# Antibody mutations against a Streptosporangiaceae histone family protein

The site on this histone family DNA-binding protein from Streptosporangiaceae posed a problem of mixed chemistry. An alanine-rich helix ended in a turn, offering small hydrophobic groups and backbone carbonyls, with charged side chains on either side. An antibody Fv had to cover the nonpolar surface while satisfying the polar groups around it.

Target sequence: MDPAPMALTIPMNKRELIEKAAAEAGLSRRQTAAALEAILGTIQTAVAAEDKVAIPGFGSFEIVHKPARTGRNPQTGEPLEIAETWTAKFKPSPGFMGLIRQRKKD

Starting antibody: VH: QVQLKESGPGLVAPSQSLSITCTVSGFPLAANSVHWVRQPPGKGLEWLGIIFSFGVTLYDSALMSRLSISKDNSKSQVFLKMNSLQSTDTAMYYCASLFIIGSEWFWYWGQGTLVTVSA VL: DVLMTQTPLSLPVSLGDQASISCRSSQILSEPDEPTWLEWYLQKPGQSPKLLIYKVSDRASGVPDRFSGSGSGTDFTLKISGVEAEDLGVYYCFQRKKYPNTFGGGTQLEIK

All complexes were computer models, so every binding outcome was predicted rather than measured. Residues were numbered sequentially along each chain. A script chose the mutations, and each candidate was built on and compared with the current lead, initially the starting antibody.

## Candidate 1

Heavy-chain A30L and F54G gave a poorer predicted binder. Leucine kept the alanine's contact with target L99, but glycine lost the phenylalanine's packing against target G57 and F58. Removing that hydrophobic cover was the likelier cause, although the mutations were not separated.

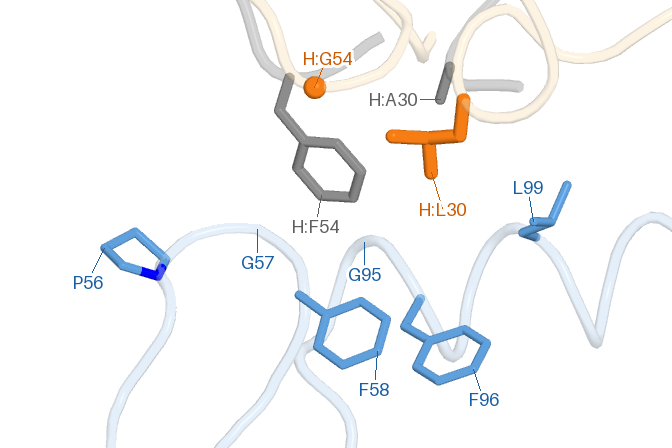
Heavy-chain A30L and F54G near target G57, F58 and L99, with old side chains gray, new ones orange and target residues blue. The close-ups each come from a single predicted structure, whose polar contacts are dashed; the discussion ignores those that don't recur across predictions.

## Candidate 2

With heavy-chain A30S and light-chain E34D, the modelled interface deteriorated sharply, and the antibody could not be placed reliably. Light-chain E34 had formed salt bridges and backbone hydrogen bonds with target R29 and R30. Aspartate kept the charge but may have been too short, while serine put a polar group beside target L99.

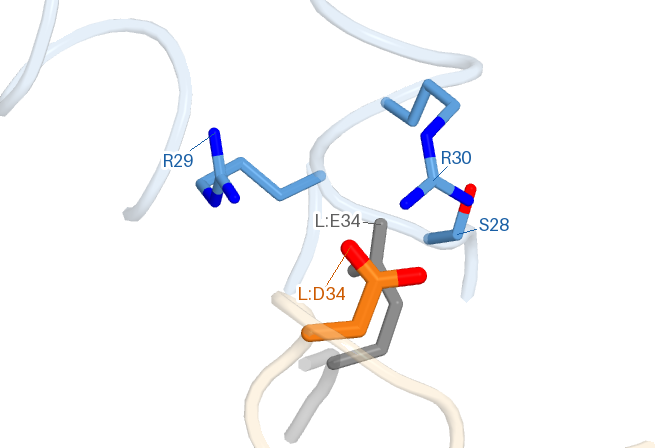
Light-chain E34D beside target S28, R29 and R30.

## Candidate 3

Light-chain E31D, P32D, P35D and W37F made a far poorer predicted binder, with no dependable binding geometry. The original CDR-L1 residues had engaged target R29, R30 and the helix end. Extra acids might have suited the arginines, but losing both prolines probably loosened the loop. Phenylalanine also lacked the tryptophan's hydrogen-bond donor for the target L27 backbone.

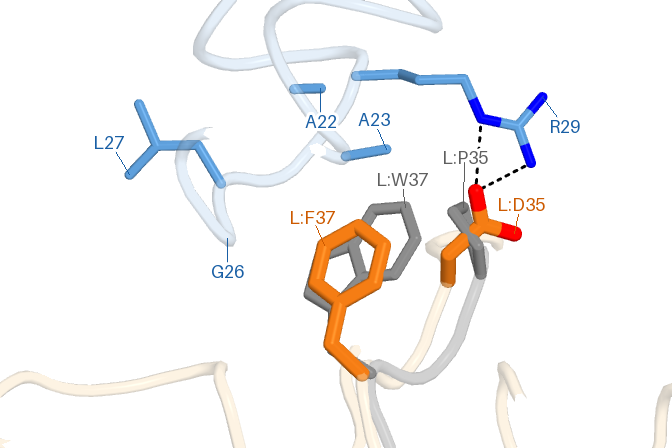
Light-chain W37F and P35D near target A22, A23, G26, L27 and R29.

## Candidate 4

Heavy-chain P28W, F106L and Y108R, together with light-chain E34L, caused the modelled interface to deteriorate severely. No trustworthy arrangement emerged. Leucine could not reproduce the glutamate's salt bridges to target R29 and R30, and tryptophan added bulk where proline had met target L99. Heavy-chain F106 and Y108 had made little or no contact.

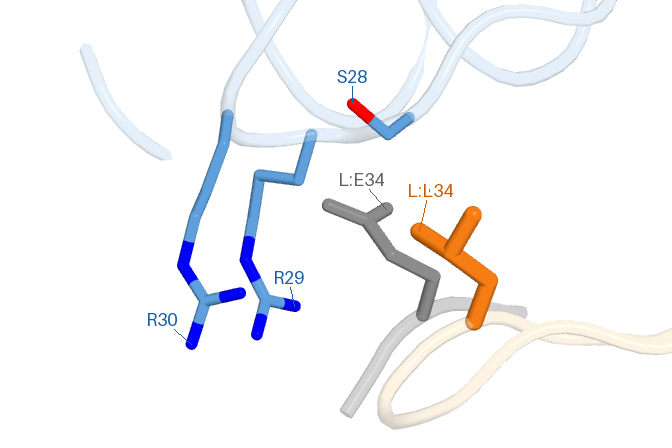
Light-chain E34L beside target S28, R29 and R30.

## Candidate 5

The candidate carrying heavy-chain I100P and Y108H was a much poorer predicted binder, and its position was uncertain. The isoleucine had rested against target K20 and A23 and hydrogen-bonded to K20 through its backbone. Proline, which lacks an amide hydrogen and restricts the backbone, may have distorted CDR-H3. The tyrosine had only grazed target D2.

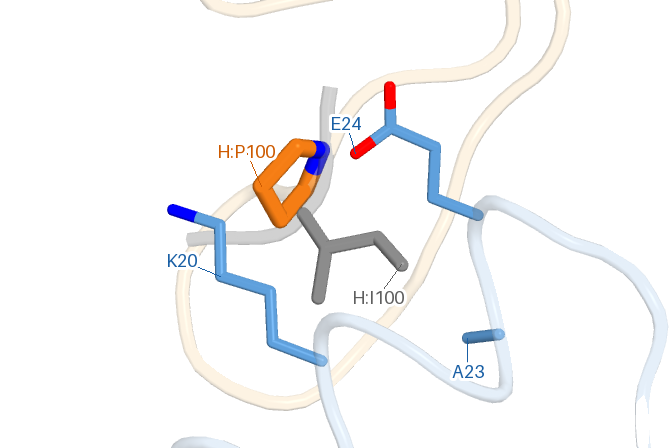
Heavy-chain I100P near target K20, A23 and E24.

## Candidate 6

After heavy-chain F54L and light-chain W37Y, the modelled interface improved, and this candidate became the current lead. Tyrosine kept the hydrogen bond to the target L27 backbone and the packing on A23 and G26, while trading contact with A22 for L27. Leucine only brushed target G57 and F58, so the tyrosine's fit at the helix end seemed the likelier benefit.

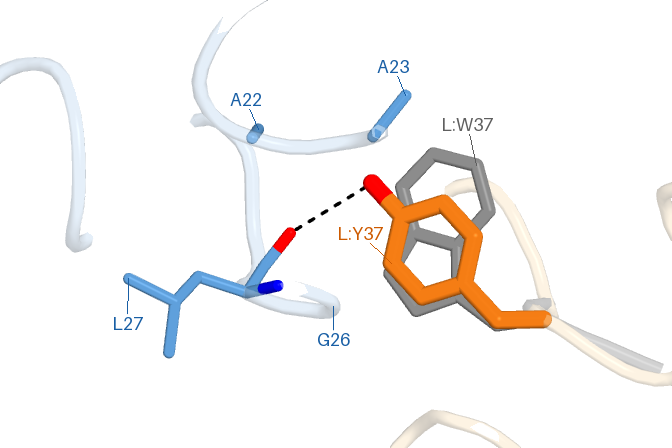
Light-chain W37Y beside target A22, A23, G26 and L27.

## Candidate 7

Heavy-chain I100M with light-chain Y37F yielded a poorer predicted binder. Phenylalanine still covered the helix end but lost the hydrogen bond to target L27, and light-chain P32 lost its bond to target R30. Methionine shifted its packing from target K20 toward E24. The result suggested that light-chain position 37 needed a donor, though methionine may have shared the blame.

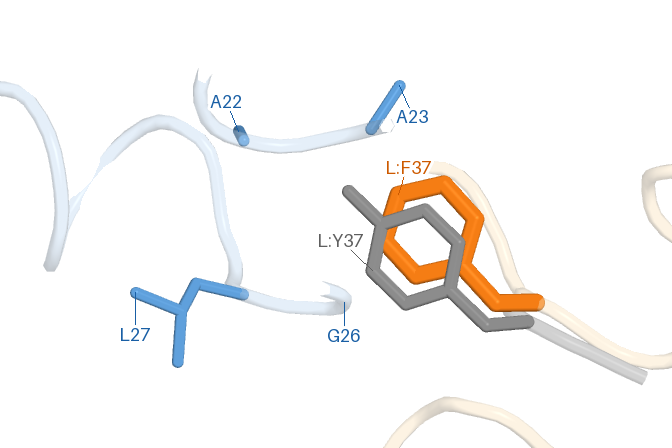
Light-chain Y37F beside target A22, A23, G26 and L27.

## Candidate 8

The modelled interface deteriorated greatly with heavy-chain P28T and light-chain R96E, leaving no credible placement. The arginine had hydrogen-bonded to the target A23 backbone. Glutamate could not donate that bond and probably clashed electrostatically with the helix-end carbonyls and target E24. Threonine also replaced the proline that had touched target L99.

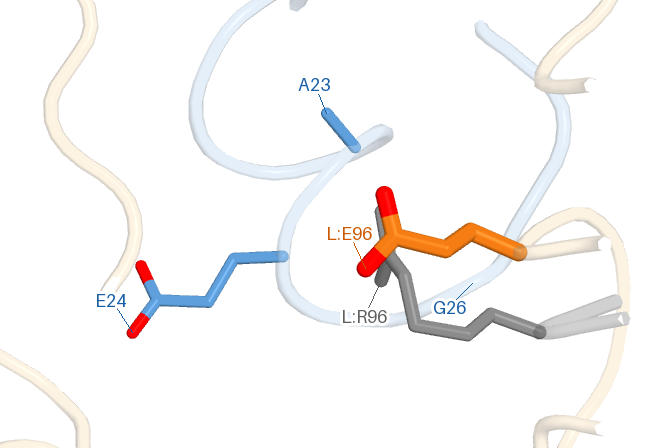
Light-chain R96E near target A23, E24 and G26.

## Candidate 9

Heavy-chain L98I and light-chain E31P produced a poorer predicted binder. Proline gave up the glutamate's salt bridge to target R30, a plausible cost. Isoleucine retained only a faint touch on target E24, where leucine had also brushed A23. A new contact between heavy-chain A31 and target L99 evidently did not compensate.

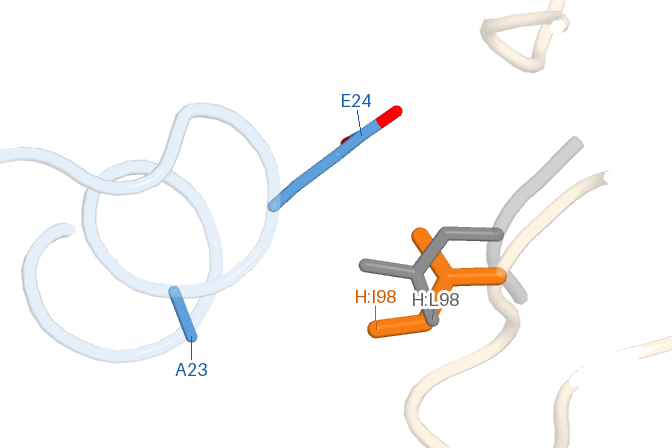
Heavy-chain L98I near target A23 and E24.

## Candidate 10

Combining heavy-chain L98Y and I100V with light-chain R96N and K97S gave a far poorer predicted binder, without a settled orientation. All the replaced residues had faced the target helix end, from K20 to G26. Asparagine may have been too short to reach the backbone as arginine had, and tyrosine may have crowded the helix. No single cause was established.

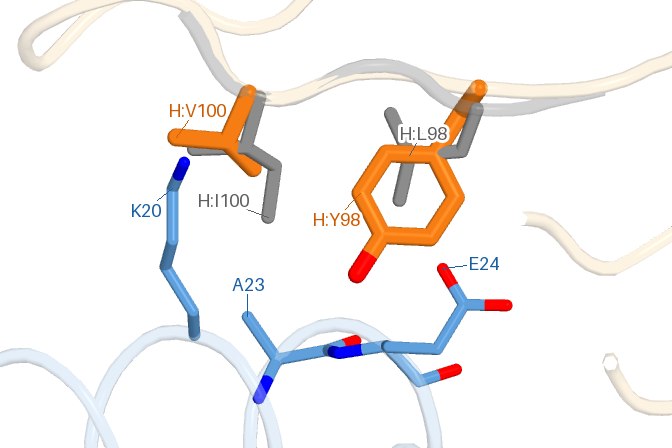
Heavy-chain I100V and L98Y, laid onto the earlier design's pose near target K20, A23 and E24.

## Candidate 11

Heavy-chain F52N and I100Q made the modelled interface deteriorate drastically, and the complex could not be modelled with confidence. Phenylalanine had covered target A25, and isoleucine had lain against target K20 and A23. Polar amides were probably poor substitutes against alanine methyl groups and the lysine's hydrocarbon stem.

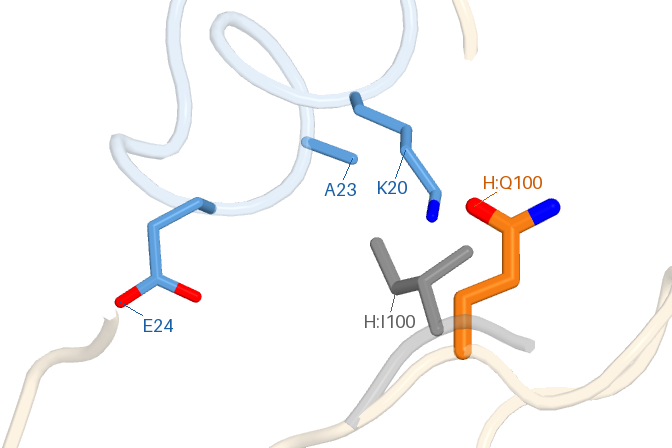
Heavy-chain I100Q, laid onto the earlier design's pose near target K20, A23 and E24.

## Candidate 12

Heavy-chain G102D and light-chain K97R gave a better predicted binder, which became the current lead. Lysine had grazed only target G26, whereas arginine also reached lightly toward L27, S28 and Q31. Aspartate brushed target L8, and heavy-chain L54 settled against target F58. These modest changes did not clearly explain the gain.

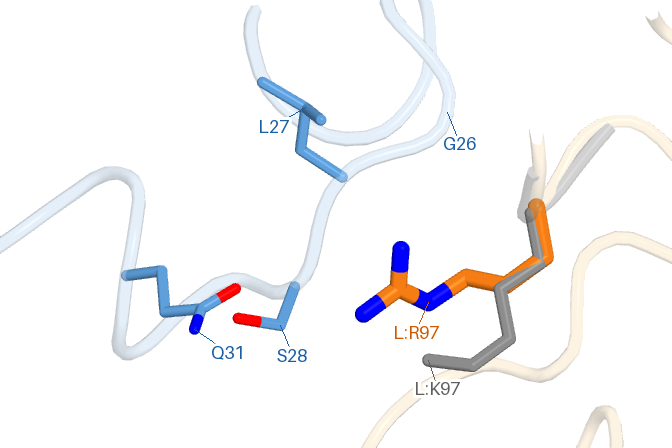
Light-chain K97R near target G26, L27, S28 and Q31.

## Candidate 13

With heavy-chain A30R and F106Y, the modelled interface was essentially as good as before, and the current lead stayed. Arginine kept the contact with target L99, added G95 and hydrogen-bonded to the G57 backbone. Light-chain Y37 gained a bond to the target A23 backbone. However, the new heavy-chain tyrosine lost the phenylalanine's contact with target P3, possibly cancelling those gains.

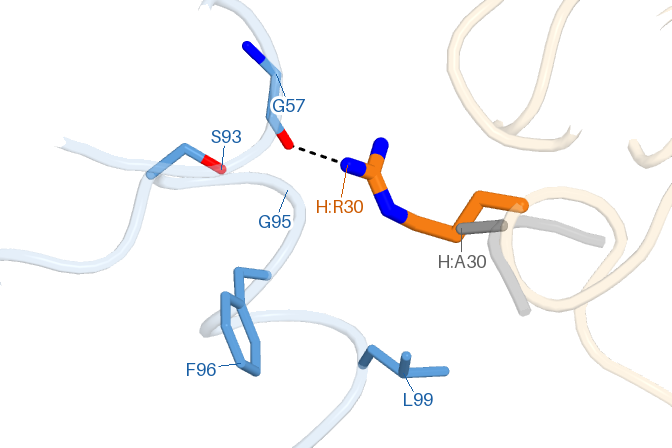
Heavy-chain A30R near target G57, G95 and L99.

## Candidate 14

The modelled interface improved with heavy-chain G55D, I100V and I101L plus light-chain N101H, making this the current lead. Valine kept target K20 and A23 and added E24, so it had probably not caused candidate 10's decline by itself. Leucine packed against target P5, which isoleucine had only skimmed, and light-chain R97 closed on target L27. Histidine grazed target A25, and aspartate made no lasting contact. Closer packing plausibly helped, but no mutation was isolated.

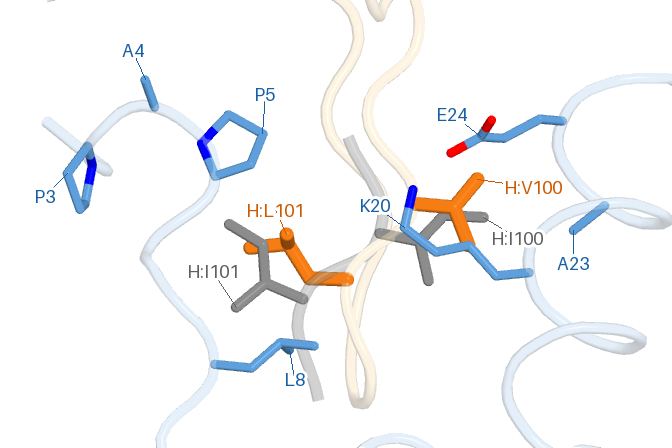
Heavy-chain I100V and I101L near target P5, K20, A23 and E24.

## Candidate 15

Heavy-chain G26D and L98S with light-chain E34Y and R96W resulted in a much poorer predicted binder that had no reliable placement. Tyrosine removed the charge paired with target R29 and R30, while tryptophan replaced the arginine bonded to the target A23 and E24 backbone. These losses probably mattered more than the heavy-chain changes, where contact had been faint or absent.

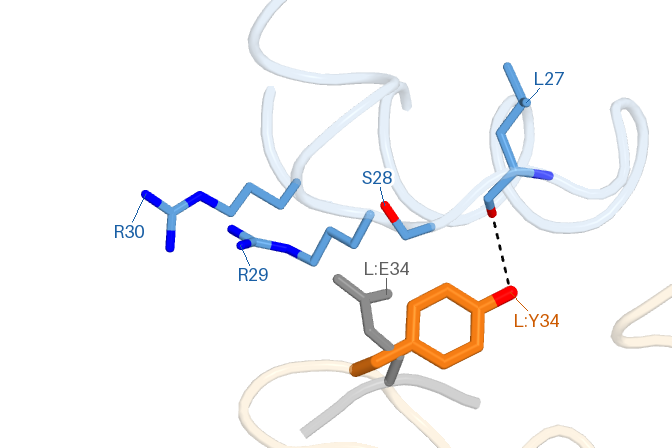
Light-chain E34Y near target L27, S28, R29 and R30.

## Candidate 16

On introducing heavy-chain L98D and light-chain Y37G, S61R and R96G, the modelled interface deteriorated steeply and the binding geometry became uncertain. The glycines removed side chains that had hydrogen-bonded to the target backbone at A22, A23, E24 and L27, probably leaving the helix end unsupported. Aspartate also brought negative charge near target E24. Light-chain S61 had made no steady contact.

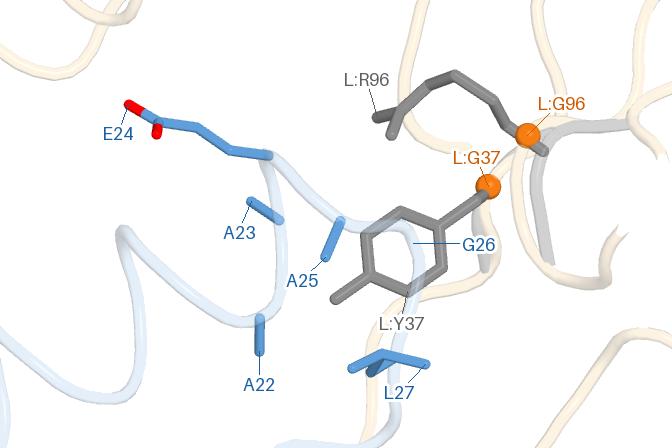
Light-chain Y37G and R96G, laid onto the earlier design's pose near target A22 through L27.

## Candidate 17

Heavy-chain L98M and light-chain P32S gave a comparable predicted binder, so the current lead was retained. Serine preserved the proline's hydrogen bond to target R30, consistent with that bond using the antibody backbone. Methionine packed more closely on target E24, but heavy-chain V100 lost target A23. Heavy-chain L101 moved from target P5 to P3, while heavy-chain F27 picked up P5. Contacts seemed merely redistributed.

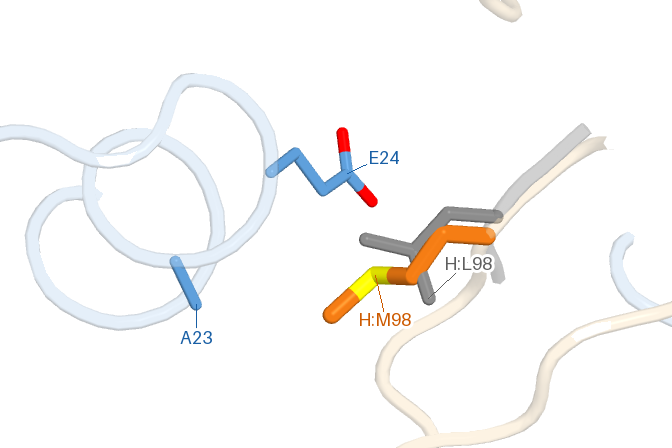
Heavy-chain L98M near target A23 and E24.

## Candidate 18

Heavy-chain L54W with light-chain D33S, Y37A and R97Y was a far poorer predicted binder, lacking a convincing docked arrangement. Alanine removed the ring and hydroxyl that had engaged the helix end. Larger rings replaced side chains resting on target G57 and L27, possibly crowding them. Light-chain D33 had bonded to target R29 through its backbone, which serine could in principle have preserved.

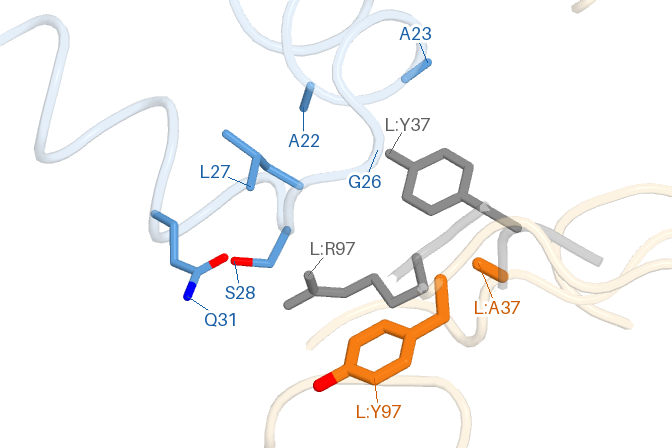
Light-chain Y37A and R97Y near target A22, A23, G26, L27, S28 and Q31.

## The final design and what the target wants

Candidate 14 was the best overall, a far better predicted binder than the starting antibody, with a confidently modelled interface. It carried heavy-chain F54L, G55D, I100V, I101L and G102D, and light-chain W37Y, K97R and N101H.

Final antibody: VH: QVQLKESGPGLVAPSQSLSITCTVSGFPLAANSVHWVRQPPGKGLEWLGIIFSLDVTLYDSALMSRLSISKDNSKSQVFLKMNSLQSTDTAMYYCASLFVLDSEWFWYWGQGTLVTVSA VL: DVLMTQTPLSLPVSLGDQASISCRSSQILSEPDEPTYLEWYLQKPGQSPKLLIYKVSDRASGVPDRFSGSGSGTDFTLKISGVEAEDLGVYYCFQRRKYPHTFGGGTQLEIK

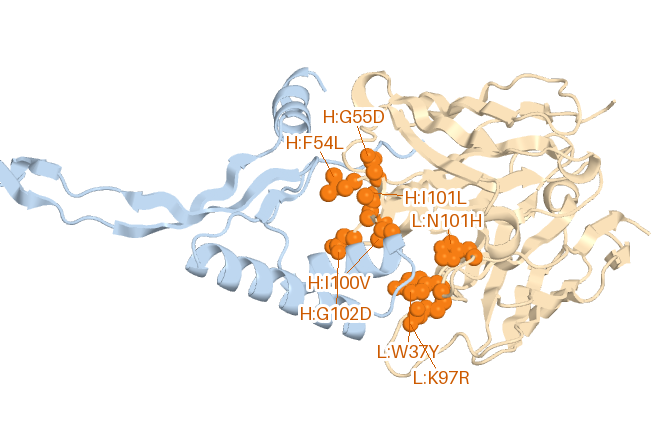
The final complex, with the target pale blue, the antibody pale orange and side chains that differ from the start as orange spheres.

Because mutations always came in groups, the preferences at individual positions remained inferences. At the target helix end, from A22 to L27, the predictions favored hydrogen-bond donors for the backbone: an aromatic donor at light-chain 37, with tyrosine in the best design, and arginine at light-chain 96, supported by light-chain Y99. For target R29 and R30, they favored a full-length glutamate at light-chain 34. Every candidate that replaced light-chain E34 or R96 was a far poorer predicted binder.

Around this polar core, the predictions favored hydrophobic cover: valine or isoleucine at heavy-chain 100 against target K20 and A23, leucine at heavy-chain 101 against target P5, phenylalanine at heavy-chain 52 over target A25, and a nonpolar side chain at heavy-chain 54 near target G57. Heavy-chain 30, beside target L99, accepted alanine or arginine.

The changes to avoid, according to the predictions, were removing the donor or ring at light-chain 37, shortening or neutralizing light-chain E34, replacing light-chain R96, and putting proline or polar amides on the heavy chain's hydrophobic face.